# A nanobody against a Methanobacterium ROK family protein

The starting design was a 113-residue nanobody (VHH) that sat against a helical stretch of a ROK family protein from Methanobacterium. Nothing was measured experimentally; all structures and binding effects were computational predictions.

Target sequence: MITVSIITRRLKEGKTYEDFRKAWYHTVGFGTSSKLYTALNVNDPREIVVMGFVESKMEEFMEGLEIDVKERLENPLNDIIEPEIGRKFGMIISEDDFSDEGVIEYKEPSINGKETDINAVYNDIAQVAELISKASAKRDRLK

Starting nanobody: QVQLQESGGGLVQPGGSLRLSCAASGTPISTLALGWYRQAPGKERELVASIYILGSTEYAESVEGRFTISRDNVKNTLYLQMNSLKPEDTAMYYCRDEMTGSWGQGTQVTVSS

Predicted structure:
């Protein structure tokens, strides 16, 4: 499965993206495919948007969440960012490429050329949400 | 976006009971992980109880056996049943979306003789 995280954080006054990056940068890898994009909000450049895409089995996803929780507890961001953190999470159901010019032919939802089993996604989504919410709560309680 | 609104706080004697409510709007409560937190004067906000999407629960040690978290999917409402209340339970009580970190406005609980 592929999960997406969108985490928004706002720098405290006088802090920089470099301050954030040095504290945020992971010290332990997840051991799974994990691609992260970090962006600045064009309407509020003190807001940092981190989008993470993780491809894993459910067990590997659980282990990755534990690694992330430990990273934030050991390397807190509270001196660098404002306390409000935006969090959105999802399960990827389709990869679509509209880069070619001309008329687009409709295709069913697919990942890596394989048609998506939507029922399988719904079967996993509640467990994924449960795991993420427990991890989010743990990160927030000890601060 | 989910909106959370607490109610049911008040003044109660030691040993008494209260039930707090947190009305959720904008999203079915069955899709949410929710928690009750409290903040006493001069103290940090602390976890009281959480209920997760699949129905698992967690309780702070100080309230275990006395407090019960539950939800009603029809009324779209989270509850905290508080029994055997002690003066130490006096605090502002908040519900929270455990996924997003969004807070309700809070409801005051005061336990005094």
């Amino acid at each position: 499965m592929i999960t997406v995280s969108i985490i928004t954080r706002r720098l405290k006054e006088g802090k920089t993206y470099e301050d954030f990056r040095k504290a945020w940068y992971h010290t332990v890898g997840f051991g799974t495919s994990s691609k992260l994009y970090t962006a600045l909000n064009v309407n509020d450049p003190r807001e940092i948007v981190v989008m993470g895409f993780v491809e894993s089995k459910m067990e590997e996803f659980m282990e990755g969440l534990e690694i992330d929780v430990k990273e934030r507890l050991e390397n807190p961001l509270n001196d660098i960012i404002e306390p409000e953190i935006g969090r959105k999470f999802g399960m990827i159901i389709s990869e679509d490429d509209f880069s070619d010019e001309g008329v687009i032919e409709y295709k069913e939802p697919s990942i890596n050329g394989k048609e998506t089993d939507i029922n399988a996604v719904y079967n996993d989504i509640a467990q994924v949400a449960e795991l993420i919410s427990k991890a989010s709560a743990k990160r927030d309680r000890l601060k | 976006q989910v909106q959370l609104q607490e109610s049911g706080g008040g003044l109660v004697q030691p040993g008494g009971s209260l039930r707090l409510s947190c009305a959720a709007s904008g999203t079915p409560i069955s899709t949410l992980a929710l928690g009750w937190y409290r903040q006493a004067p001069g103290k940090e906000r602390e976890l009281v109880a959480s209920i997760y999407i699949l129905g698992s629960t967690e309780y702070a040690e100080s309230v275990e056996g006395r407090f019960t978290i539950s939800r009603d999917n029809v009324k779209n409402t989270l509850y905290l049943q508080m029994n055997s209340l002690k003066p130490e339970d006096t605090a502002m009580y908040y519900c929270r979306d455990e996924m997003t970190g969004s807070w309700g406005q809070g409801t005051q609980v005061t336990v005094s003789s």

Residues were numbered sequentially along each chain, not by an antibody scheme. In the binder's CDR2 loop, Y52, I53 and L54 lay along the target between A126 and K134, and S56 hydrogen-bonded to target E130 and K134. Target R141 was surrounded by binder side chains, with hydrogen bonds from Y37, S50 and Y52, salt bridges from E58 and E98, and L47 resting against it. In CDR3, R96 paired with target D140, while M99 touched target F89 and S133.

Each trial mutated the best design so far, called the reference, and was compared with it.

## CDR2 and CDR3 along the helix

Trial 1 made L54->F in CDR2. The leucine had rested against target A126 and E130, with a backbone hydrogen bond to E130. The result was predicted to be a looser binder than the reference. The variant could not be placed reliably, so its contacts were unknown; the larger, stiffer ring may have fitted poorly into the interface as it then stood.

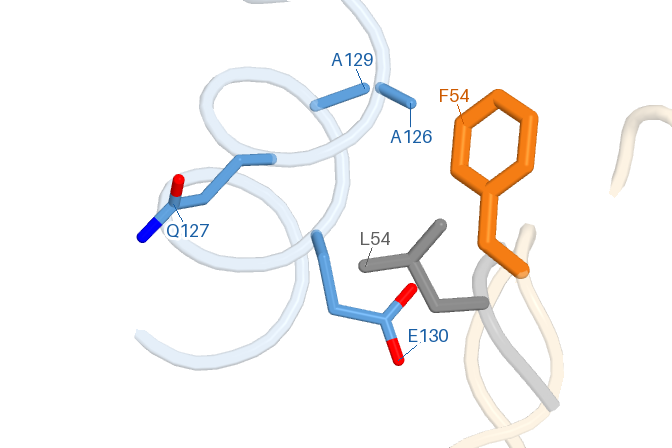
L54->F near target A126, Q127, A129 and E130, with the old side chain in gray, the new one in orange and target residues in blue. These views use one predicted model apiece and draw its polar contacts as dashes; the description keeps to bonds found in a majority of the models.

Trial 2 combined Y52->F/L54->F. Besides repeating the change beside target A126 and E130, it removed the hydroxyl from a tyrosine that had touched target S133 and K134 and hydrogen-bonded to R141. In the model, the pair rendered the binder less sticky, and the starting design remained the reference. Again no dependable pose emerged. Since L54->F alone had been unfavorable, the result said little about Y52->F.

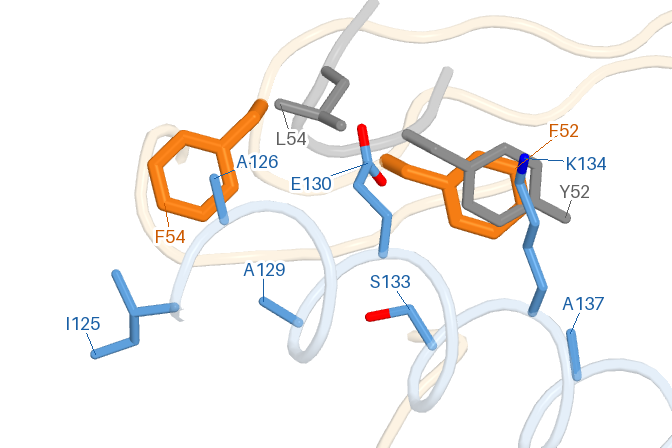
Y52->F/L54->F beside target A126, E130, S133, K134 and A137.

Trial 3 made Y52->F/E98->L, altering two partners of target R141. Binder Y52 had hydrogen-bonded to it, while E98 in CDR3 had formed a salt bridge with it and touched target A137. With both mutations made, the nanobody was expected to bind far better, and it became the reference.

F52 lay against target E130, S133, K134 and A137, and L98 made a backbone hydrogen bond to target S136. In the framework, Y37 gained packing and a hydrogen bond with target D140, and L47 reached target A137. Binder S56 lost its hydrogen bonds to the helix, and M99 left target S133. These scattered changes suggested that the binder had settled differently, with nonpolar side chains suiting this helix face better than the crowded polar network around R141. This trial alone could not divide the credit.

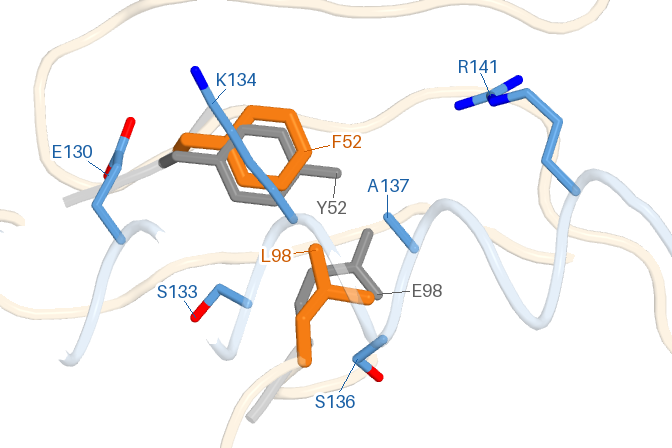
Y52->F/E98->L with target E130, S133, K134, S136, A137 and R141.

Trial 4 made F52->D/Y59->H in CDR2. F52 had covered the target from E130 to A137, whereas Y59 had only grazed target R141. The prediction classed this mutant as strongly affinity-reducing, and it was dropped. No trustworthy pose was available. A short, negative aspartate would have given up the ring's packing and sat near the negative E130, a plausible cause, although a contribution from H59 could not be excluded.

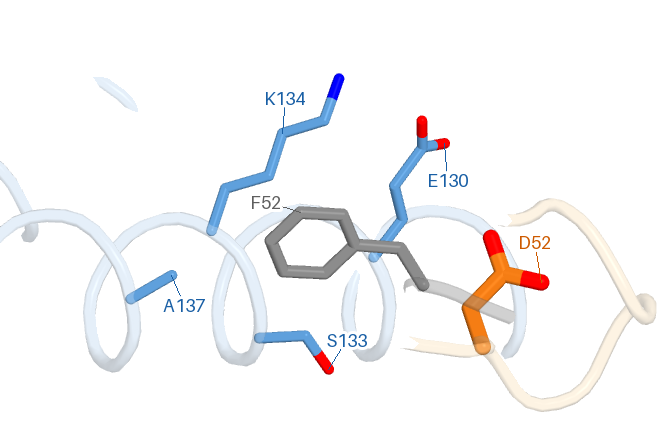
F52->D with target E130, S133, K134 and A137.

## The two ends of the helical site

Trial 5 made R96->K in CDR3. The arginine had formed a salt bridge with target D140 but also lay near the like charge of target R87. In our computational screen, the mutation was predicted to strengthen binding, and it was carried forward. K96 kept the salt bridge without the close approach to R87, while binder L47 lost a contact with D140. Lysine's smaller charged group probably preserved the attraction with less repulsion.

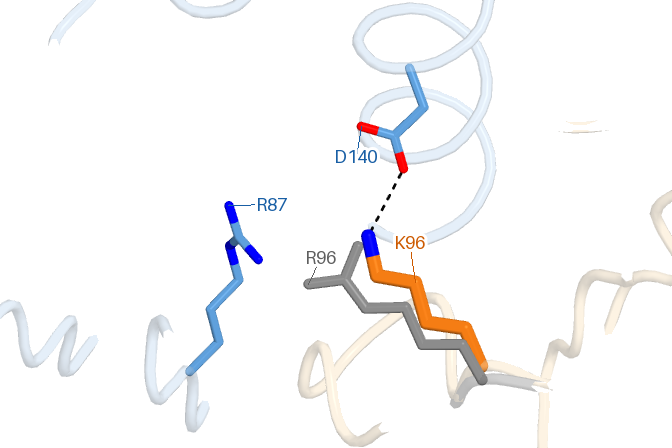
R96->K with target R87 and D140.

Trial 6 made L54->F on the reference that now carried F52, K96 and L98. Here the leucine had touched target E130 and made a backbone hydrogen bond to it. The mutation improved predicted binding and joined the reference. F54 no longer made that hydrogen bond but spread over target A126, Q127 and E130, and neighboring binder I53 gained packing against E130.

The same mutation had been unfavorable in trial 1. The intervening changes had probably positioned CDR2 so that the broad ring could lie against the helix, a reminder that a substitution's value can depend on the rest of the design.

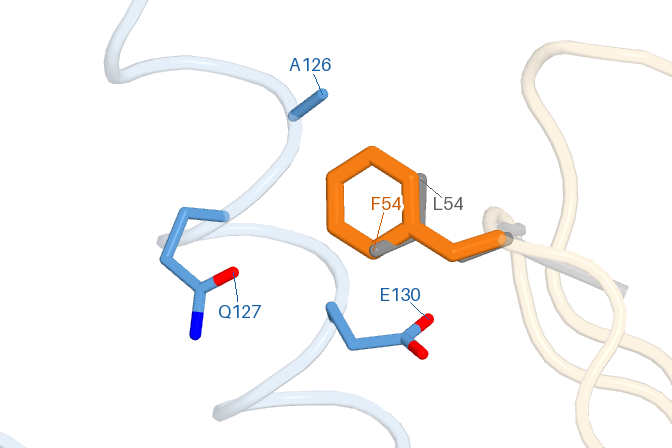
L54->F with target A126, Q127 and E130.

## The middle of the helix face and its neighbors

Trial 7 made F52->Y, returning a hydroxyl to the ring that lay on target E130, S133, K134 and A137. The resulting design was modelled as about as tight a binder as the reference, which kept F52. Tyrosine touched the same residues, so the hydroxyl seemed to matter little. This pointed to E98->L as the likelier source of the gain in trial 3, though the background had since changed.

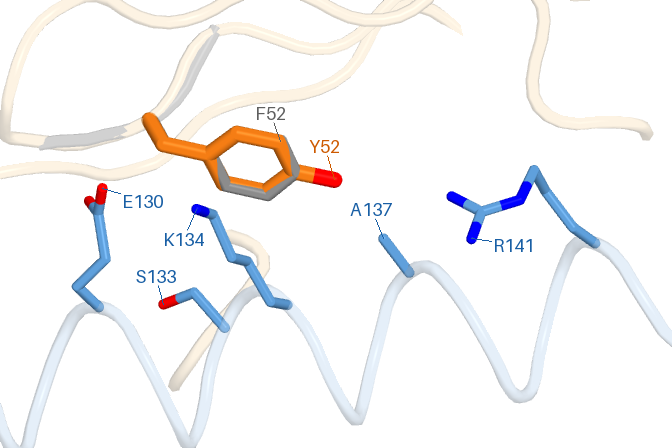
F52->Y with target E130, S133, K134, A137 and R141.

Trial 8 made L98->A in CDR3. The leucine had leaned on target S133 and made a backbone hydrogen bond to S136. Shortening it rendered the binder far less sticky in the prediction, so L98 stayed. The variant had no reliable placement. Because alanine can make the same backbone hydrogen bonds, the loss suggested that side-chain bulk was needed here.

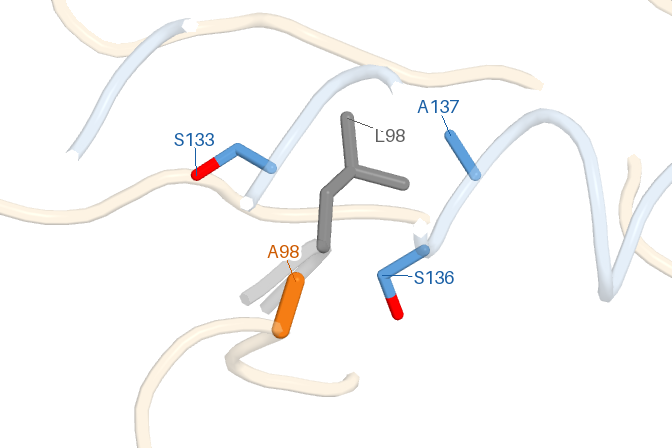
L98->A with target S133, S136 and A137.

Trial 9 made F52->R, putting a long, positive side chain where the ring had met target E130, S133, K134 and A137. With this change, the nanobody was expected to bind far worse, and the reference stood. Its pose was too uncertain to give contacts. Arginine could in principle have paired with E130, but it probably replaced the ring's nonpolar surface poorly and may have been repelled by K134.

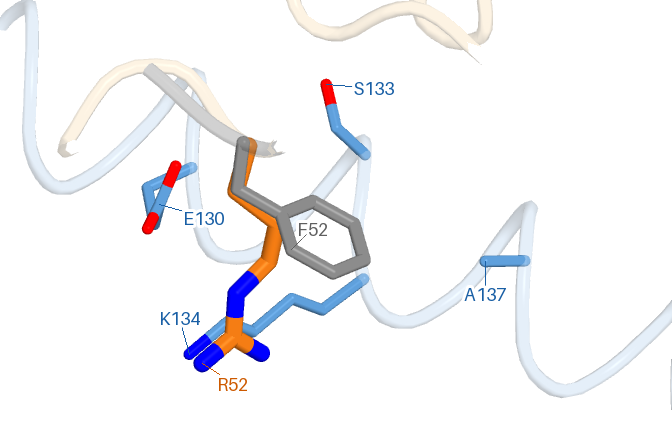
F52->R, laid onto the earlier design's pose, with target E130, S133, K134 and A137.

Trial 10 made F52->Y/F54->L, restoring the starting CDR2 sequence. F52 had covered the target from E130 to A137, and F54 had covered A126, Q127 and E130. This mutant was computationally classed as affinity-reducing and was not kept. Y52 held the same contacts as F52. L54 regained its backbone hydrogen bond and still touched target E130, but it lost A126 and Q127, and binder I53 no longer packed against E130. Since F52->Y alone had been neutral, the loss most likely came from position 54, where broad packing appeared to be worth more than the hydrogen bond.

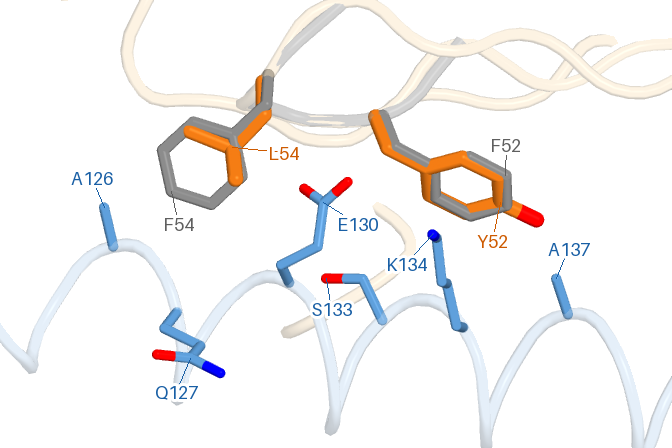
F52->Y/F54->L with target A126, Q127, E130, S133, K134 and A137.

Trial 11 made F52->G, removing the side chain that spanned target E130, S133, K134 and A137. Our screen predicted that this would greatly weaken binding, and F52 was retained. Glycine managed only a glancing contact with E130. No charge had been introduced, so losing the ring seemed costly in itself, although extra loop flexibility may have contributed.

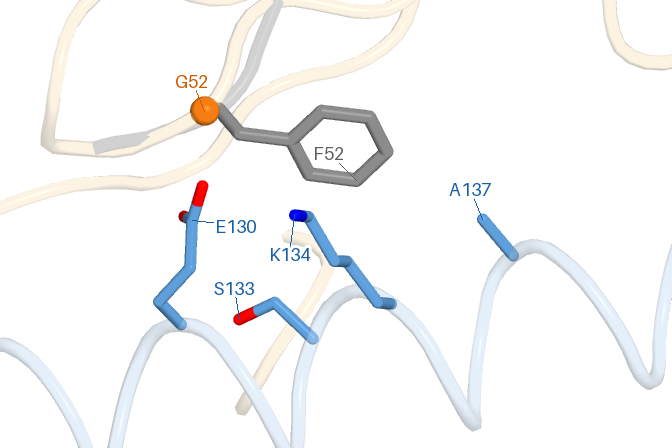
F52->G with target E130, S133, K134 and A137.

Trial 12 made L98->Y/T100->S in CDR3. L98 had touched target S133 and made a backbone hydrogen bond to S136, while T100 had merely brushed target I85 and R87. The pair had essentially no effect on predicted binding, and the reference was unchanged. Y98 lay against S133, S136 and A137 without the backbone hydrogen bond, and S100 stayed peripheral. Wider packing may have offset the lost bond. Position 98 thus appeared to accept another large, uncharged residue, though neither mutation was tested alone.

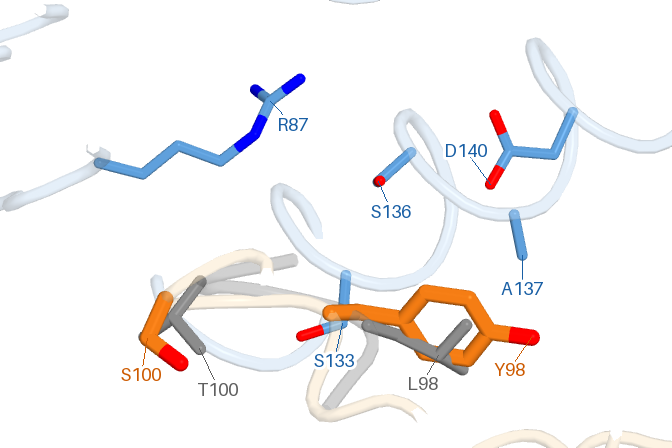
L98->Y/T100->S with target R87, S133, S136, A137 and D140.

Trial 13 made F52->M, exchanging the ring on target E130, S133, K134 and A137 for a flexible nonpolar chain. The product was computed to be a far looser binder than the reference and was set aside. M52 still reached E130, S133 and K134 but missed A137, while binder L47 picked up a contact with target R141. These modest changes did not fully explain so large a drop. Hydrophobicity alone was apparently insufficient, and the ring's flat, rigid shape probably mattered.

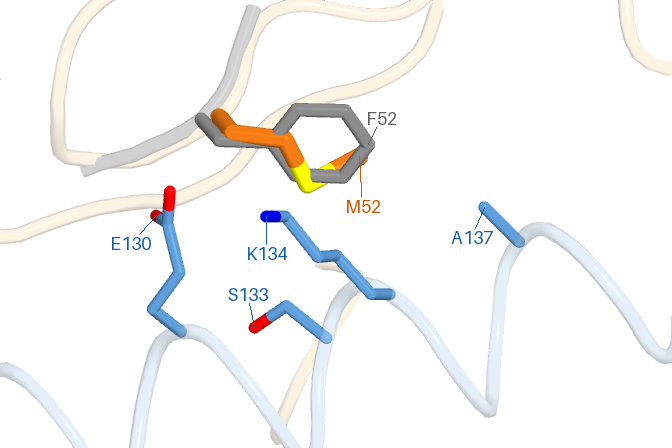
F52->M with target E130, S133, K134 and A137.

Trial 14 made S50->A in CDR2. This serine had hydrogen-bonded to target R141 in the starting design but only skimmed target A137 in the reference. The mutation left the modelled binder about as sticky as before and was not adopted. A50 made a faint contact with target L142, and binder F52 lost its packing against target E130. The serine hydroxyl seemed to contribute little in this arrangement.

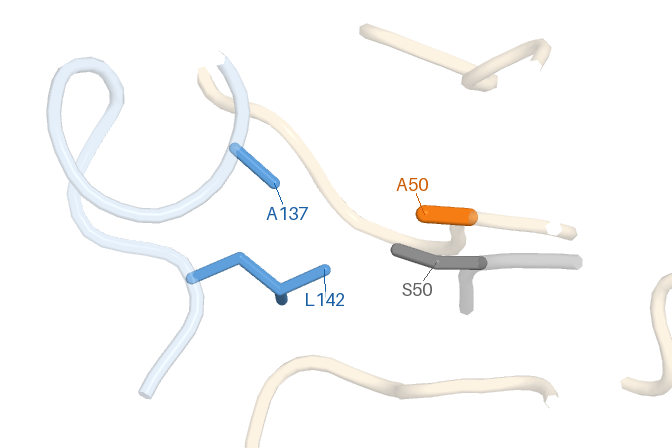
S50->A with target A137 and L142.

Trial 15 made F52->P, placing proline where the aromatic ring had rested on target E130, S133, K134 and A137. With that substitution, the nanobody was predicted to bind far worse, and the reference held. No convincing pose was found. Proline probably could not cover the same surface, and its constrained backbone may also have distorted CDR2.

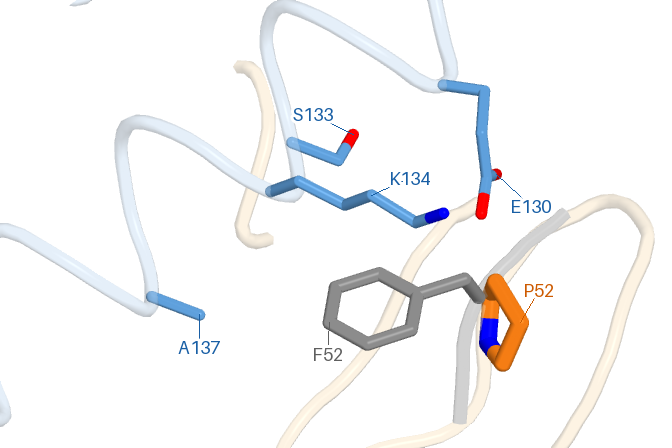
F52->P with target E130, S133, K134 and A137.

## The whole interface

The best design was the one from trial 6, carrying Y52->F/L54->F/R96->K/E98->L. It was predicted to bind far better than the starting nanobody, and its interface was modelled with confidence.

Final nanobody: QVQLQESGGGLVQPGGSLRLSCAASGTPISTLALGWYRQAPGKERELVASIFIFGSTEYAESVEGRFTISRDNVKNTLYLQMNSLKPEDTAMYYCKDLMTGSWGQGTQVTVSS

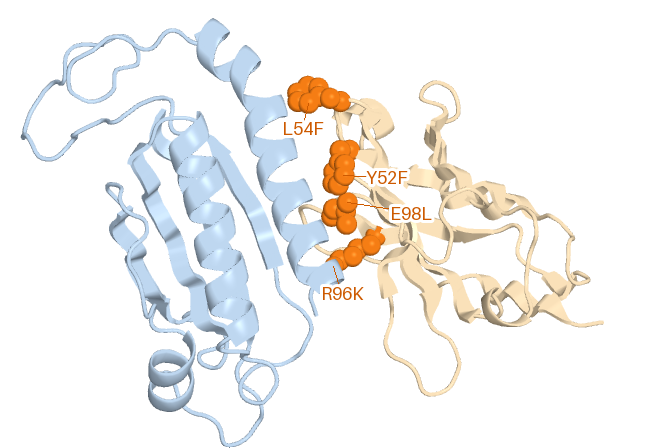
The final complex, with the target in pale blue, the binder in pale orange and the side chains changed by Y52->F/L54->F/R96->K/E98->L as orange spheres.

For this target, the predictions favored large, uncharged side chains along the helix face. Binder position 52 needed an aromatic ring, F or Y, over target S133, K134 and A137. Position 98 favored leucine near target S133 and S136, with tyrosine apparently tolerated. Position 54 favored phenylalanine over target A126, Q127 and E130, but only in the design that already carried F52, K96 and L98.

Charge pairing belonged at the other end of the site, where lysine was preferred to arginine at binder position 96 as the partner of target D140. Binder E58 paired with target R141, Y37 hydrogen-bonded to target D140, and binder L47, I53 and M99 added packing, though none of these was varied. Binder positions 50 and 100 seemed tolerant of the conservative changes tried. The predictions argued against charged residues, glycine, proline or methionine at position 52, against alanine and probably glutamate at 98, and against bringing a positive charge close to target R87.